# Designing a nanobody against a putative Fis-like DNA-binding protein

Target, from a Gammaproteobacteria bacterium: MTANQGVDKARRAAHLSGQPATTNGSRTLRELTGEAVRDYCRTLDGHWPTGLYDMVVTEVESALLESVMDYAGGNQTRAARMLGIDRGTLRTKLRRHSL

Starting nanobody: QVQLVETGGGSVQAGDSLTLSCAASERIPSDGSLGWYRQVPGKEREPVAALDLKSGITNYADSVEGRFTISRDNAKNTMYLRMSSLKPEDTAVYYCAAVEPHRGLKADNYWGQGTQVTVSS

Predicted starting complex, target first:
Amino acid sequence: MTANQGVDKARRAAHLSGQPATTNGSRTLRELTGEAVRDYCRTLDGHWPTGLYDMVVTEVESALLESVMDYAGGNQTRAARMLGIDRGTLRTKLRRHSL
Amino acid sequence: QVQLVETGGGSVQAGDSLTLSCAASERIPSDGSLGWYRQVPGKEREPVAALDLKSGITNYADSVEGRFTISRDNAKNTMYLRMSSLKPEDTAVYYCAAVEPHRGLKADNYWGQGTQVTVSS
Repeated sequence: MTANQGVDKARRAAHLSGQPATTNGSRTLRELTGEAVRDYCRTLDGHWPTGLYDMVVTEVESALLESVMDYAGGNQTRAARMLGIDRGTLRTKLRRHSL
Repeated sequence: QVQLVETGGGSVQAGDSLTLSCAASERIPSDGSLGWYRQVPGKEREPVAALDLKSGITNYADSVEGRFTISRDNAKNTMYLRMSSLKPEDTAVYYCAAVEPHRGLKADNYWGQGTQVTVSS
């Protein structure tokens, strides 16, 4: 054990739980997306679903942009490189998502 | 909260036309949807027509396609169902409906009180 045993122990204990805050830690993006769509349709209380394509794609894109910007420390140039898109394209997308 | 009020129901003869109106107390957001549903006593409520406000795409139940038309007057917060070539089997309580979507694949669902349509032979 290192000289930082108290901090390292707490980190290892959280890490060793082996589970995220939810029970879906091993689920794929495909599985999570399918479940979210099914759950959404279930909550519509008999309403006919409409606009699902744009709704789902917008949610996923917002999450992607938020996460990559956070990882990039707010640096748009670095984030655009990680995403594989032009910085101008990224800026337009961020504005559209109010990010 | 959005309140929906249907008007225009009544009794007509087979082959007649009738237009239902639905007034909304507030403007439905441009990414929402509007629809008409109907219920015969003892049966589940079924979809009749829907309009996606963002795309303008409409959808109709097979039983009414070509006879019914959903439309909206943006200026008046009013939706319509124009029903033509009415048949006795179109007899039902008709409900106006709206879906207001929210971030995270959530929605608020709104139903009107219903208006009776009766089609006699």

All structures and binding effects here are computed; none is measured.

The site spans two target helices, one bearing Ala36 and Tyr40, the other Met55, Val56 and Glu59, and a connecting loop with His47, Trp48 and Thr50. The nanobody's third binding loop, CDR3, reaches both helices, while CDR1, CDR2 and the framework mainly meet the connecting loop.

Swaps always name binder residues. Each candidate is built on and compared with the template, the best design so far. Its swaps carry forward only if it becomes the new template.

Candidate 1. Where do the CDR3 swaps Leu105Ile and Lys106His land relative to the template? Result: Below it in predicted binding. Ile105 keeps most of leucine's contacts but loses target Ala36, perhaps because it branches closer to the backbone. Position 106 only grazes target Tyr40 either way.

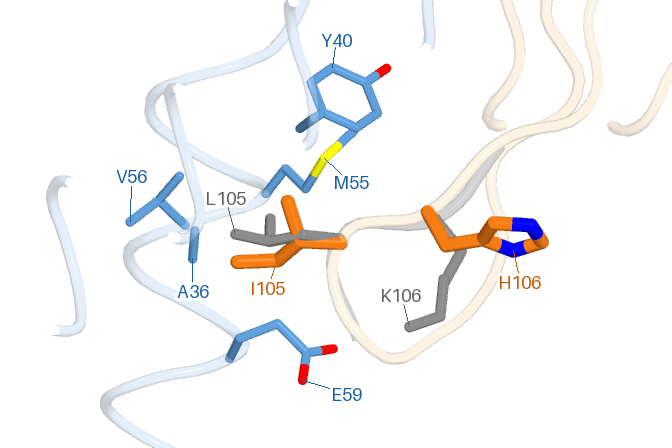
Leu105Ile and Lys106His, old side chains gray and new orange, with target Ala36, Tyr40 and Met55 in blue. Here and below, any dashes link polar atoms that lie close in one sampled model; a bond that most other predictions lack is treated as absent in the text.

Candidate 2. Do Ser33Thr, Arg103Gln, Asn109Ile and Tyr110Ser push affinity up or down? Result: Down, by prediction. No reliable pose emerges, but the swaps remove the charge that pairs binder Arg103 with target Glu59, and the Asn109 amide that bonds to target Thr43's backbone.

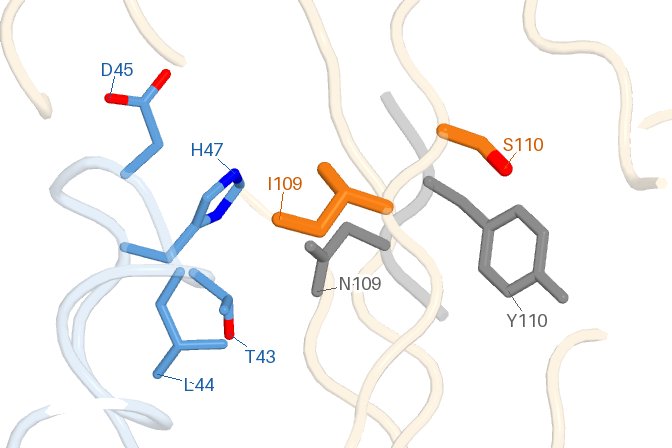
Asn109Ile and Tyr110Ser beside target Thr43, Leu44 and His47.

Candidate 3. What do Asp52Gln in CDR2 and Val99Ile in CDR3 do to affinity? Result: They are predicted to lower it. The longer Gln52 trades a hydrogen bond with target Thr50 for one with target Gly51's backbone, and binder Ser33 also loses that threonine. Ile99 still meets target His47, so the loosened hold on the threonine seems the likelier cause.

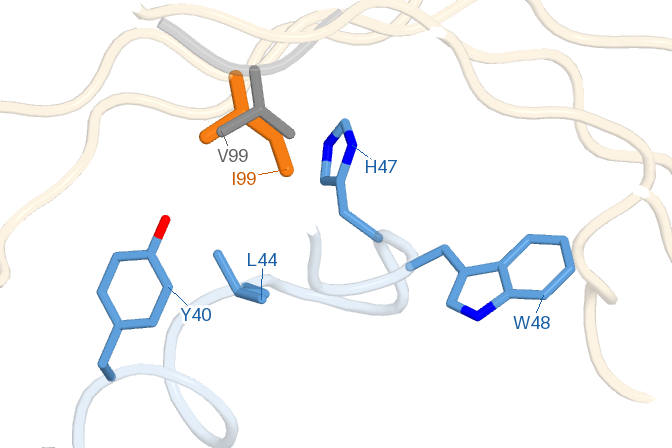
Val99Ile beside target Leu44 and His47.

Candidate 4. Do Ser33Tyr in CDR1 and Leu105Tyr raise binding? Result: They don't; predicted binding falls steeply. The pose is uncertain. Bulky rings may crowd target Thr50 and the helices, where the smaller originals fit.

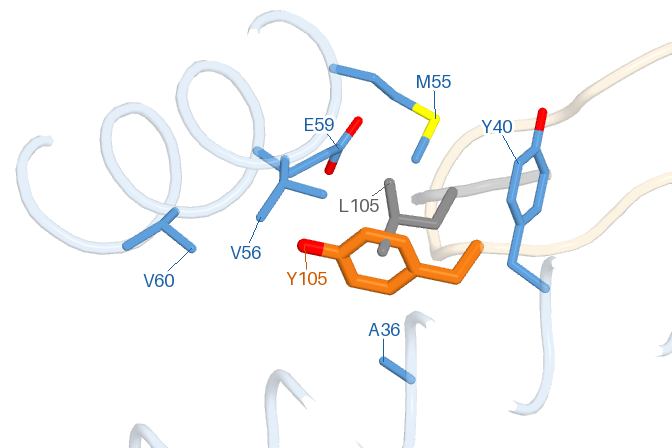
Leu105Tyr with target Ala36, Tyr40 and Val56.

Candidate 5. How does the nanobody bind with Asp52Asn, Val99Thr, Leu105Asp and Lys106Met? Result: Far more weakly than the template, as modelled. There is no dependable structure, though burying Asp105's charge among target Tyr40, Met55 and Val56 would probably be costly.

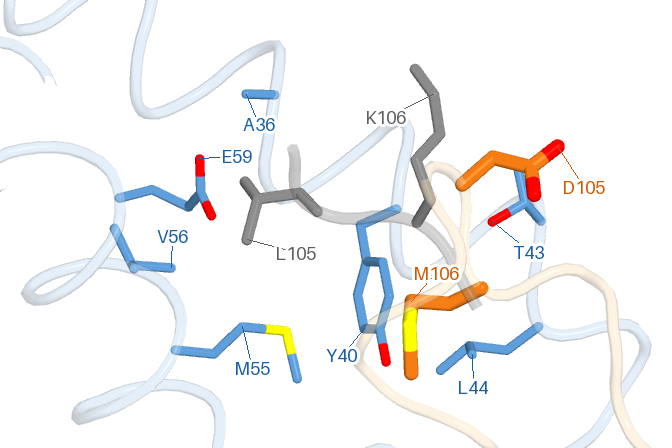
Leu105Asp and Lys106Met laid onto the template's pose, near target Tyr40 and Met55.

Candidate 6. Where do Ala97Gln and Tyr110Phe place the design? Result: Below the template in predicted binding. Both original CDR3 residues only brush target His47, and the new pose is unresolved, so contacts don't explain the drop.

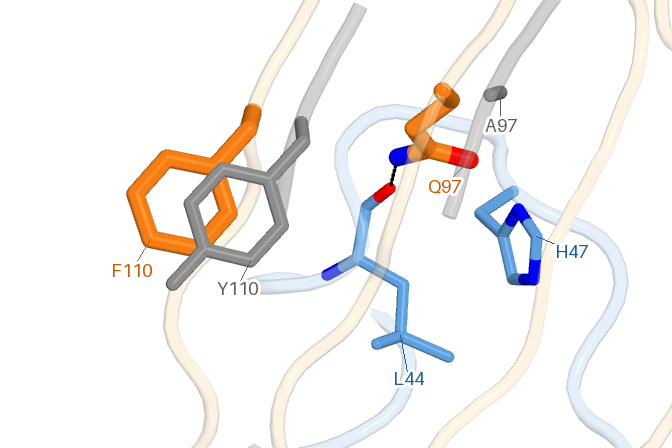
Ala97Gln and Tyr110Phe near target Leu44 and His47.

Candidate 7. Does affinity go up or down with Ser33Gln, Ala97Phe, Ala98Gly and Gly104Phe? Result: Far down, in the computation. No pose is trustworthy. Three small residues grow, including Gly104, whose backbone bonds to target Glu59, so crowding or a reshaped CDR3 is plausible.

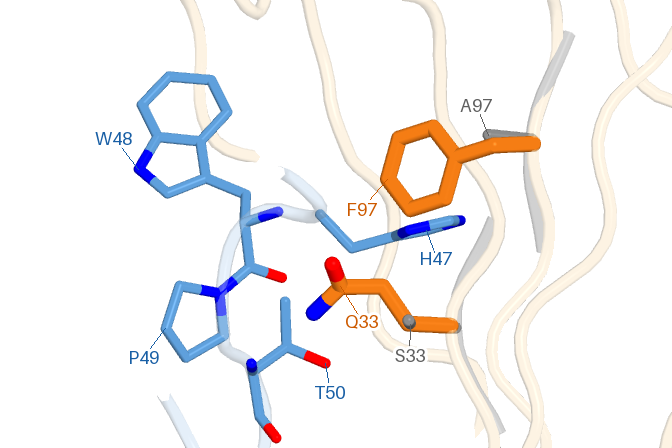
Ser33Gln and Ala97Phe overlaid on the template's pose, near target His47 and Thr50.

Candidate 8. What is the effect of Ala98Ser and Leu105Tyr? Result: Lower predicted affinity. Ser98 remains peripheral and Tyr105 reaches the same target residues as leucine, but binder Gly104 loses its bond to target Glu59. The ring may displace the neighbouring backbone.

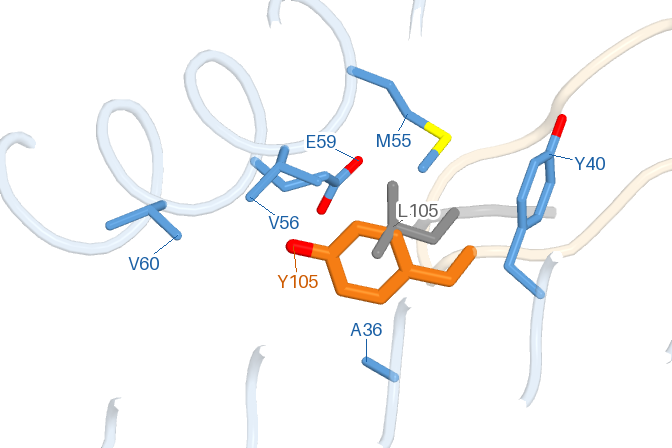
Leu105Tyr with target Tyr40, Met55 and Glu59.

Candidate 9. Do Val99Arg and Leu105Pro strengthen binding? Result: No; modelled binding drops sharply. The pose is unsettled. Proline probably bends CDR3 and underfills the hydrophobic patch between the helices, while arginine brings bulk and charge where valine rests against target His47.

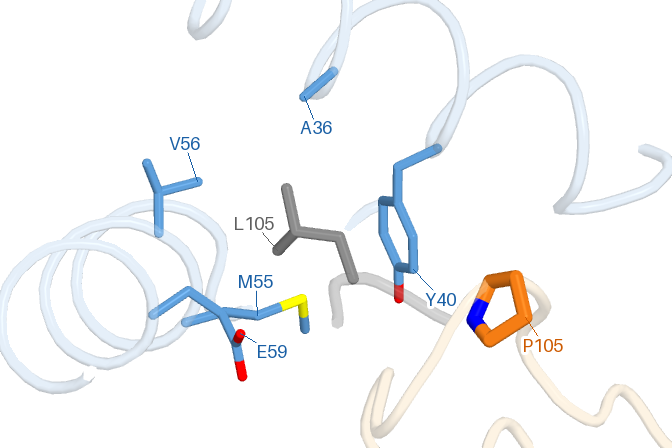
Leu105Pro placed on the template's pose, near target Tyr40 and Val56.

Candidate 10. How does binding compare after Lys54Arg, Gly104Arg, Asn109Asp and Tyr110Phe? Result: It is predicted to be much weaker. Without a credible pose the cause stays open. Binder Arg54 could still pair with target Asp54, but position 104 loses glycine's flexibility and position 109 gains a charge near target Leu44.

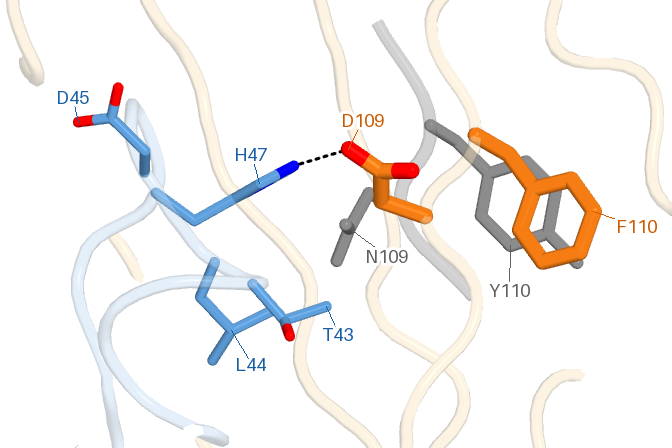
Asn109Asp and Tyr110Phe beside target Leu44, Asp45 and His47.

Candidate 11. Where does a design with Asp52Tyr, Arg103Lys, Gly104Val and Leu105Phe land? Result: Far below the template, by prediction. Its placement is uncertain. Contacts with target Thr50, Glu59 and the hydrophobic patch are all at stake, so no single swap can be blamed.

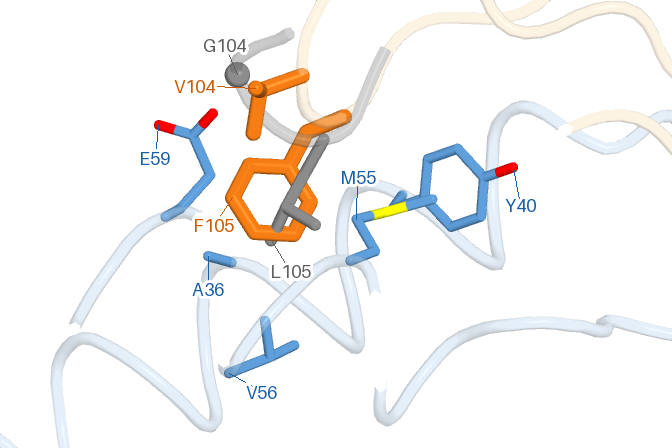
Leu105Phe and Gly104Val with target Tyr40, Met55 and Glu59.

Candidate 12. Which way do Asn59Val in CDR2 and Asn109Ile in CDR3 move affinity? Result: Down, as computed. Both keep their packing, against target Trp48 and target Leu44 and His47 respectively. However, Ile109 cannot bond to target Thr43, and framework Tyr37 shifts its hydrogen bond from target Trp48's backbone to target His47. Either change may contribute.

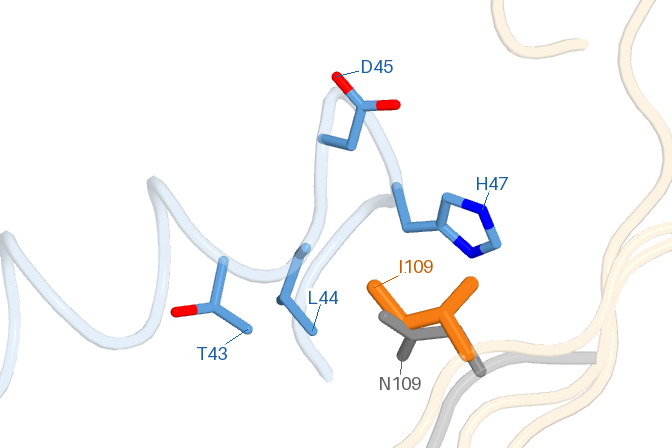
Asn109Ile beside target Thr43, Leu44 and His47.

Candidate 13. What do Pro101Arg and Leu105Met in CDR3 do to affinity? Result: They raise predicted affinity greatly, making this the new template. Where proline only skims target Met55, Arg101 lies against target Tyr40 and Met55 and hydrogen-bonds to target Thr50's backbone and side chain. Flexible, unbranched Met105 keeps leucine's contacts and adds target Val37. Both plausibly help, in unknown shares.

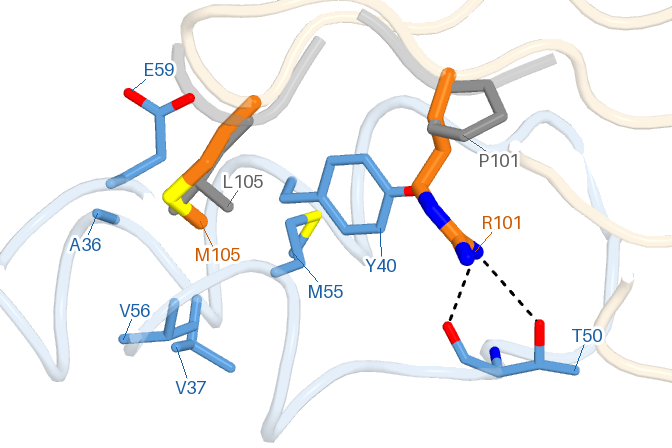
Leu105Met and Pro101Arg with target Val37, Tyr40, Thr50 and Met55.

Candidate 14. Do Arg101Ile and Gly104Leu raise binding? Result: They don't; predicted binding is far lower. Ile101 retains target Met55 but loses target Tyr40 and Thr50. Leu104 preserves the backbone bond to target Glu59, which suggests the missing arginine matters more.

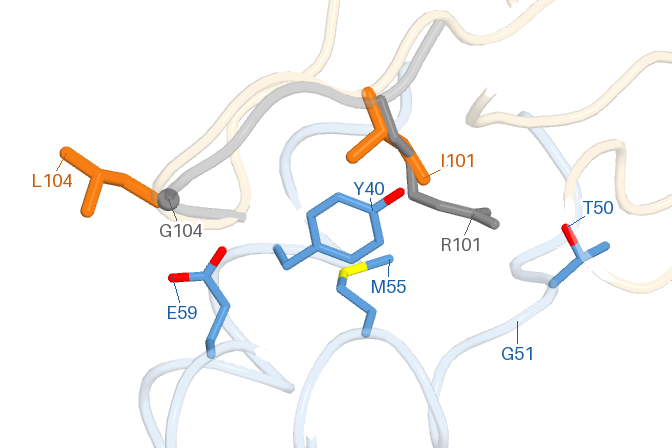
Arg101Ile and Gly104Leu with target Thr50, Met55 and Glu59.

Candidate 15. How does the nanobody bind with Val99Ile, Arg101Pro, Met105Leu and Asn109Ala? Result: Much more weakly than the template, as modelled. Reverting positions 101 and 105 surrenders their added contacts, including target Thr50 and Val37, a likely cost. Ala109 also loses the bond to target Thr43, and binder Ala50 leaves target Trp48. Ile99 packs as valine does.

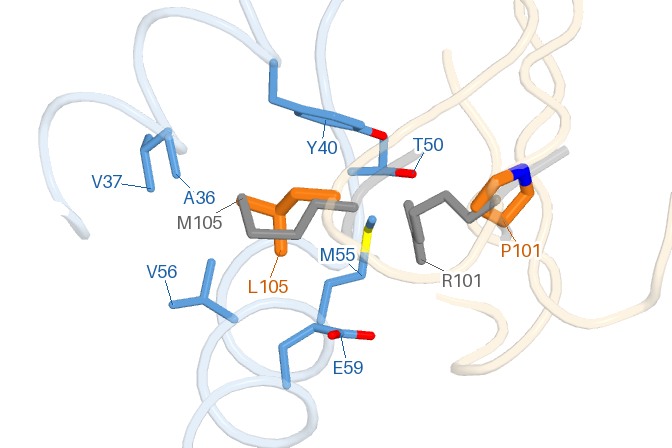
Met105Leu and Arg101Pro with target Val37, Tyr40 and Thr50.

Candidate 16. Where do Ser33Asn, Ala50Leu, Val99Ile and Asn109Leu put the design? Result: Above the template in predicted binding, so it takes over. Asn33's amide adds hydrogen bonds to target Thr50 and the target Trp48 backbone, while CDR2's Leu50 packs against that threonine instead of the tryptophan. Ile99 and Leu109 stay against target His47. The gains apparently outweigh several losses: position 109's bond to target Thr43, position 99's contact with target Leu44, binder Asn59's with target Trp48, and Arg101's with target Tyr40 and the Thr50 side chain.

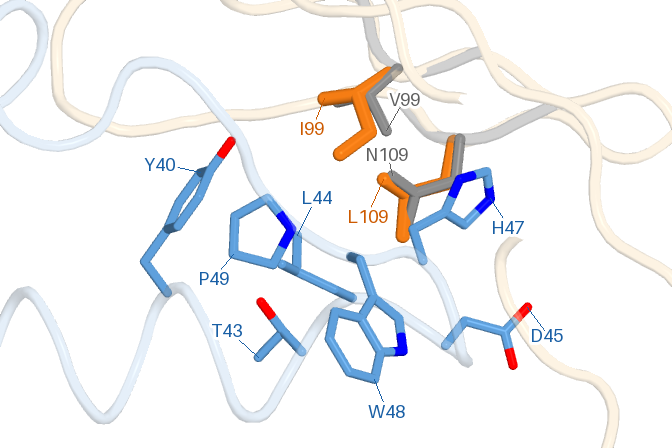
Asn109Leu and Val99Ile beside target Thr43, Leu44 and His47.

Candidate 17. Do Asn33Ser, Lys54Ser, Arg101Val and Met105Leu push affinity up or down? Result: Far down, by prediction. Hydrogen bonds from positions 33 and 101 to the target loop vanish, along with the salt bridge to target Asp54 and contact with target Val37. Gains, including a salt bridge from binder Arg103 to target Glu59, seem insufficient.

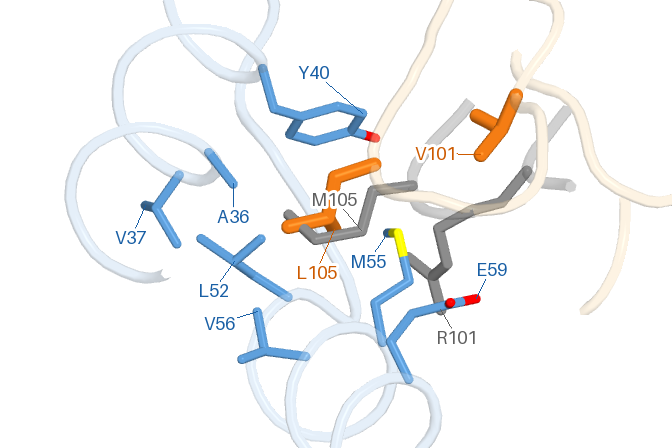
Met105Leu and Arg101Val with target Val37, Tyr40 and Met55.

Candidate 18. What happens to affinity with Ile99Leu, Arg103Gln, Gly104Ser and Leu109Ile? Result: It is predicted to fall. Leu99 and Ile109 touch more of the target loop, but Ser104 loses the backbone bond to target Glu59 and Gln103 makes no lasting contact. A looser hold on that helix may be responsible.

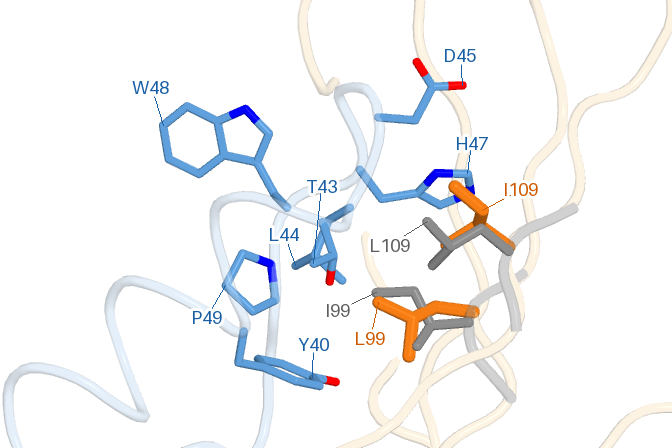
Leu109Ile and Ile99Leu beside target Leu44, Asp45 and His47.

Candidate 19. Do Gly32Leu, Ile99Asn, Arg101Asn and Arg103Lys improve binding? Result: No; computed binding is far weaker. Polar Asn99 scarcely meets target His47, and the shorter Asn101 bonds to target Tyr40 instead of target Thr50. Binder Asn33 and Asp52 also lose hydrogen bonds, suggesting that the whole grip on the loop slackens.

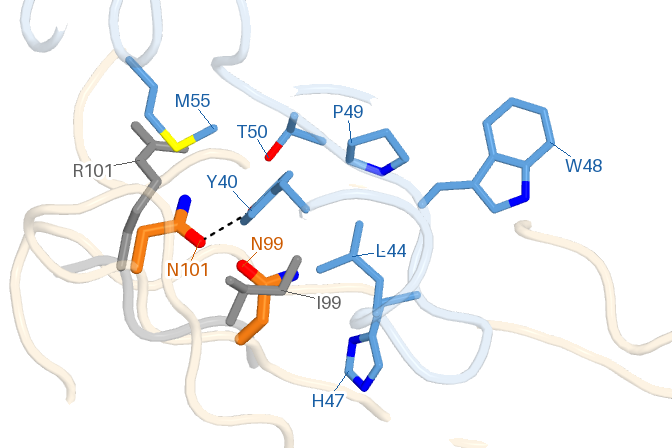
Arg101Asn and Ile99Asn with target Tyr40, His47 and Thr50.

The best design is candidate 16, predicted to bind far better than the start, with a confidently modelled interface. It carries Ser33Asn, Ala50Leu, Val99Ile, Pro101Arg, Leu105Met and Asn109Leu.

Final sequence: QVQLVETGGGSVQAGDSLTLSCAASERIPSDGNLGWYRQVPGKEREPVALLDLKSGITNYADSVEGRFTISRDNAKNTMYLRMSSLKPEDTAVYYCAAIERHRGMKADLYWGQGTQVTVSS

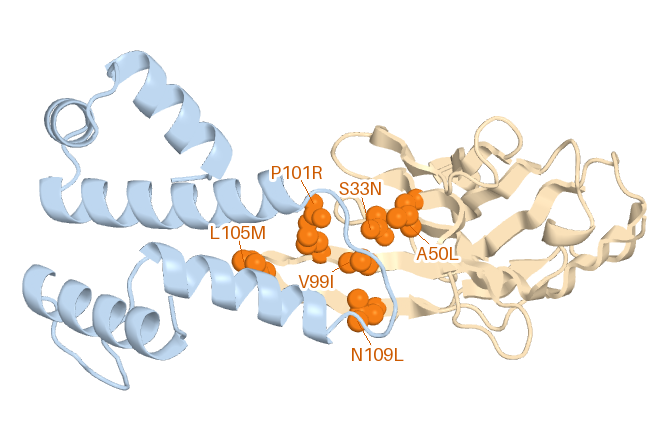
The final complex, target pale blue and binder pale orange, with side chains changed from the start as orange spheres.

What does this target want? At the helices, the predictions favor a flexible hydrophobic side chain at binder position 105, with methionine reaching target Ala36, Val37, Tyr40 and Met55. Its companion swap supplies a long hydrogen-bond donor, Arg101, spanning target Met55 and the Thr50 backbone. They also favor keeping binder Gly104 by target Glu59 and positive Lys54 opposite target Asp54.

At the loop, they favor compact polar binder residues, Asn33 and Asp52, around target Thr50, with Leu50 alongside. Hydrophobic Ile99 and Leu109 join framework Tyr37 and Trp111 around target His47.

Candidates fare worse with charge, proline or aromatic rings at 105, larger residues at 104, shorter ones at 101, or polar ones at 99. Because every candidate combines swaps, these preferences for individual positions remain inferences.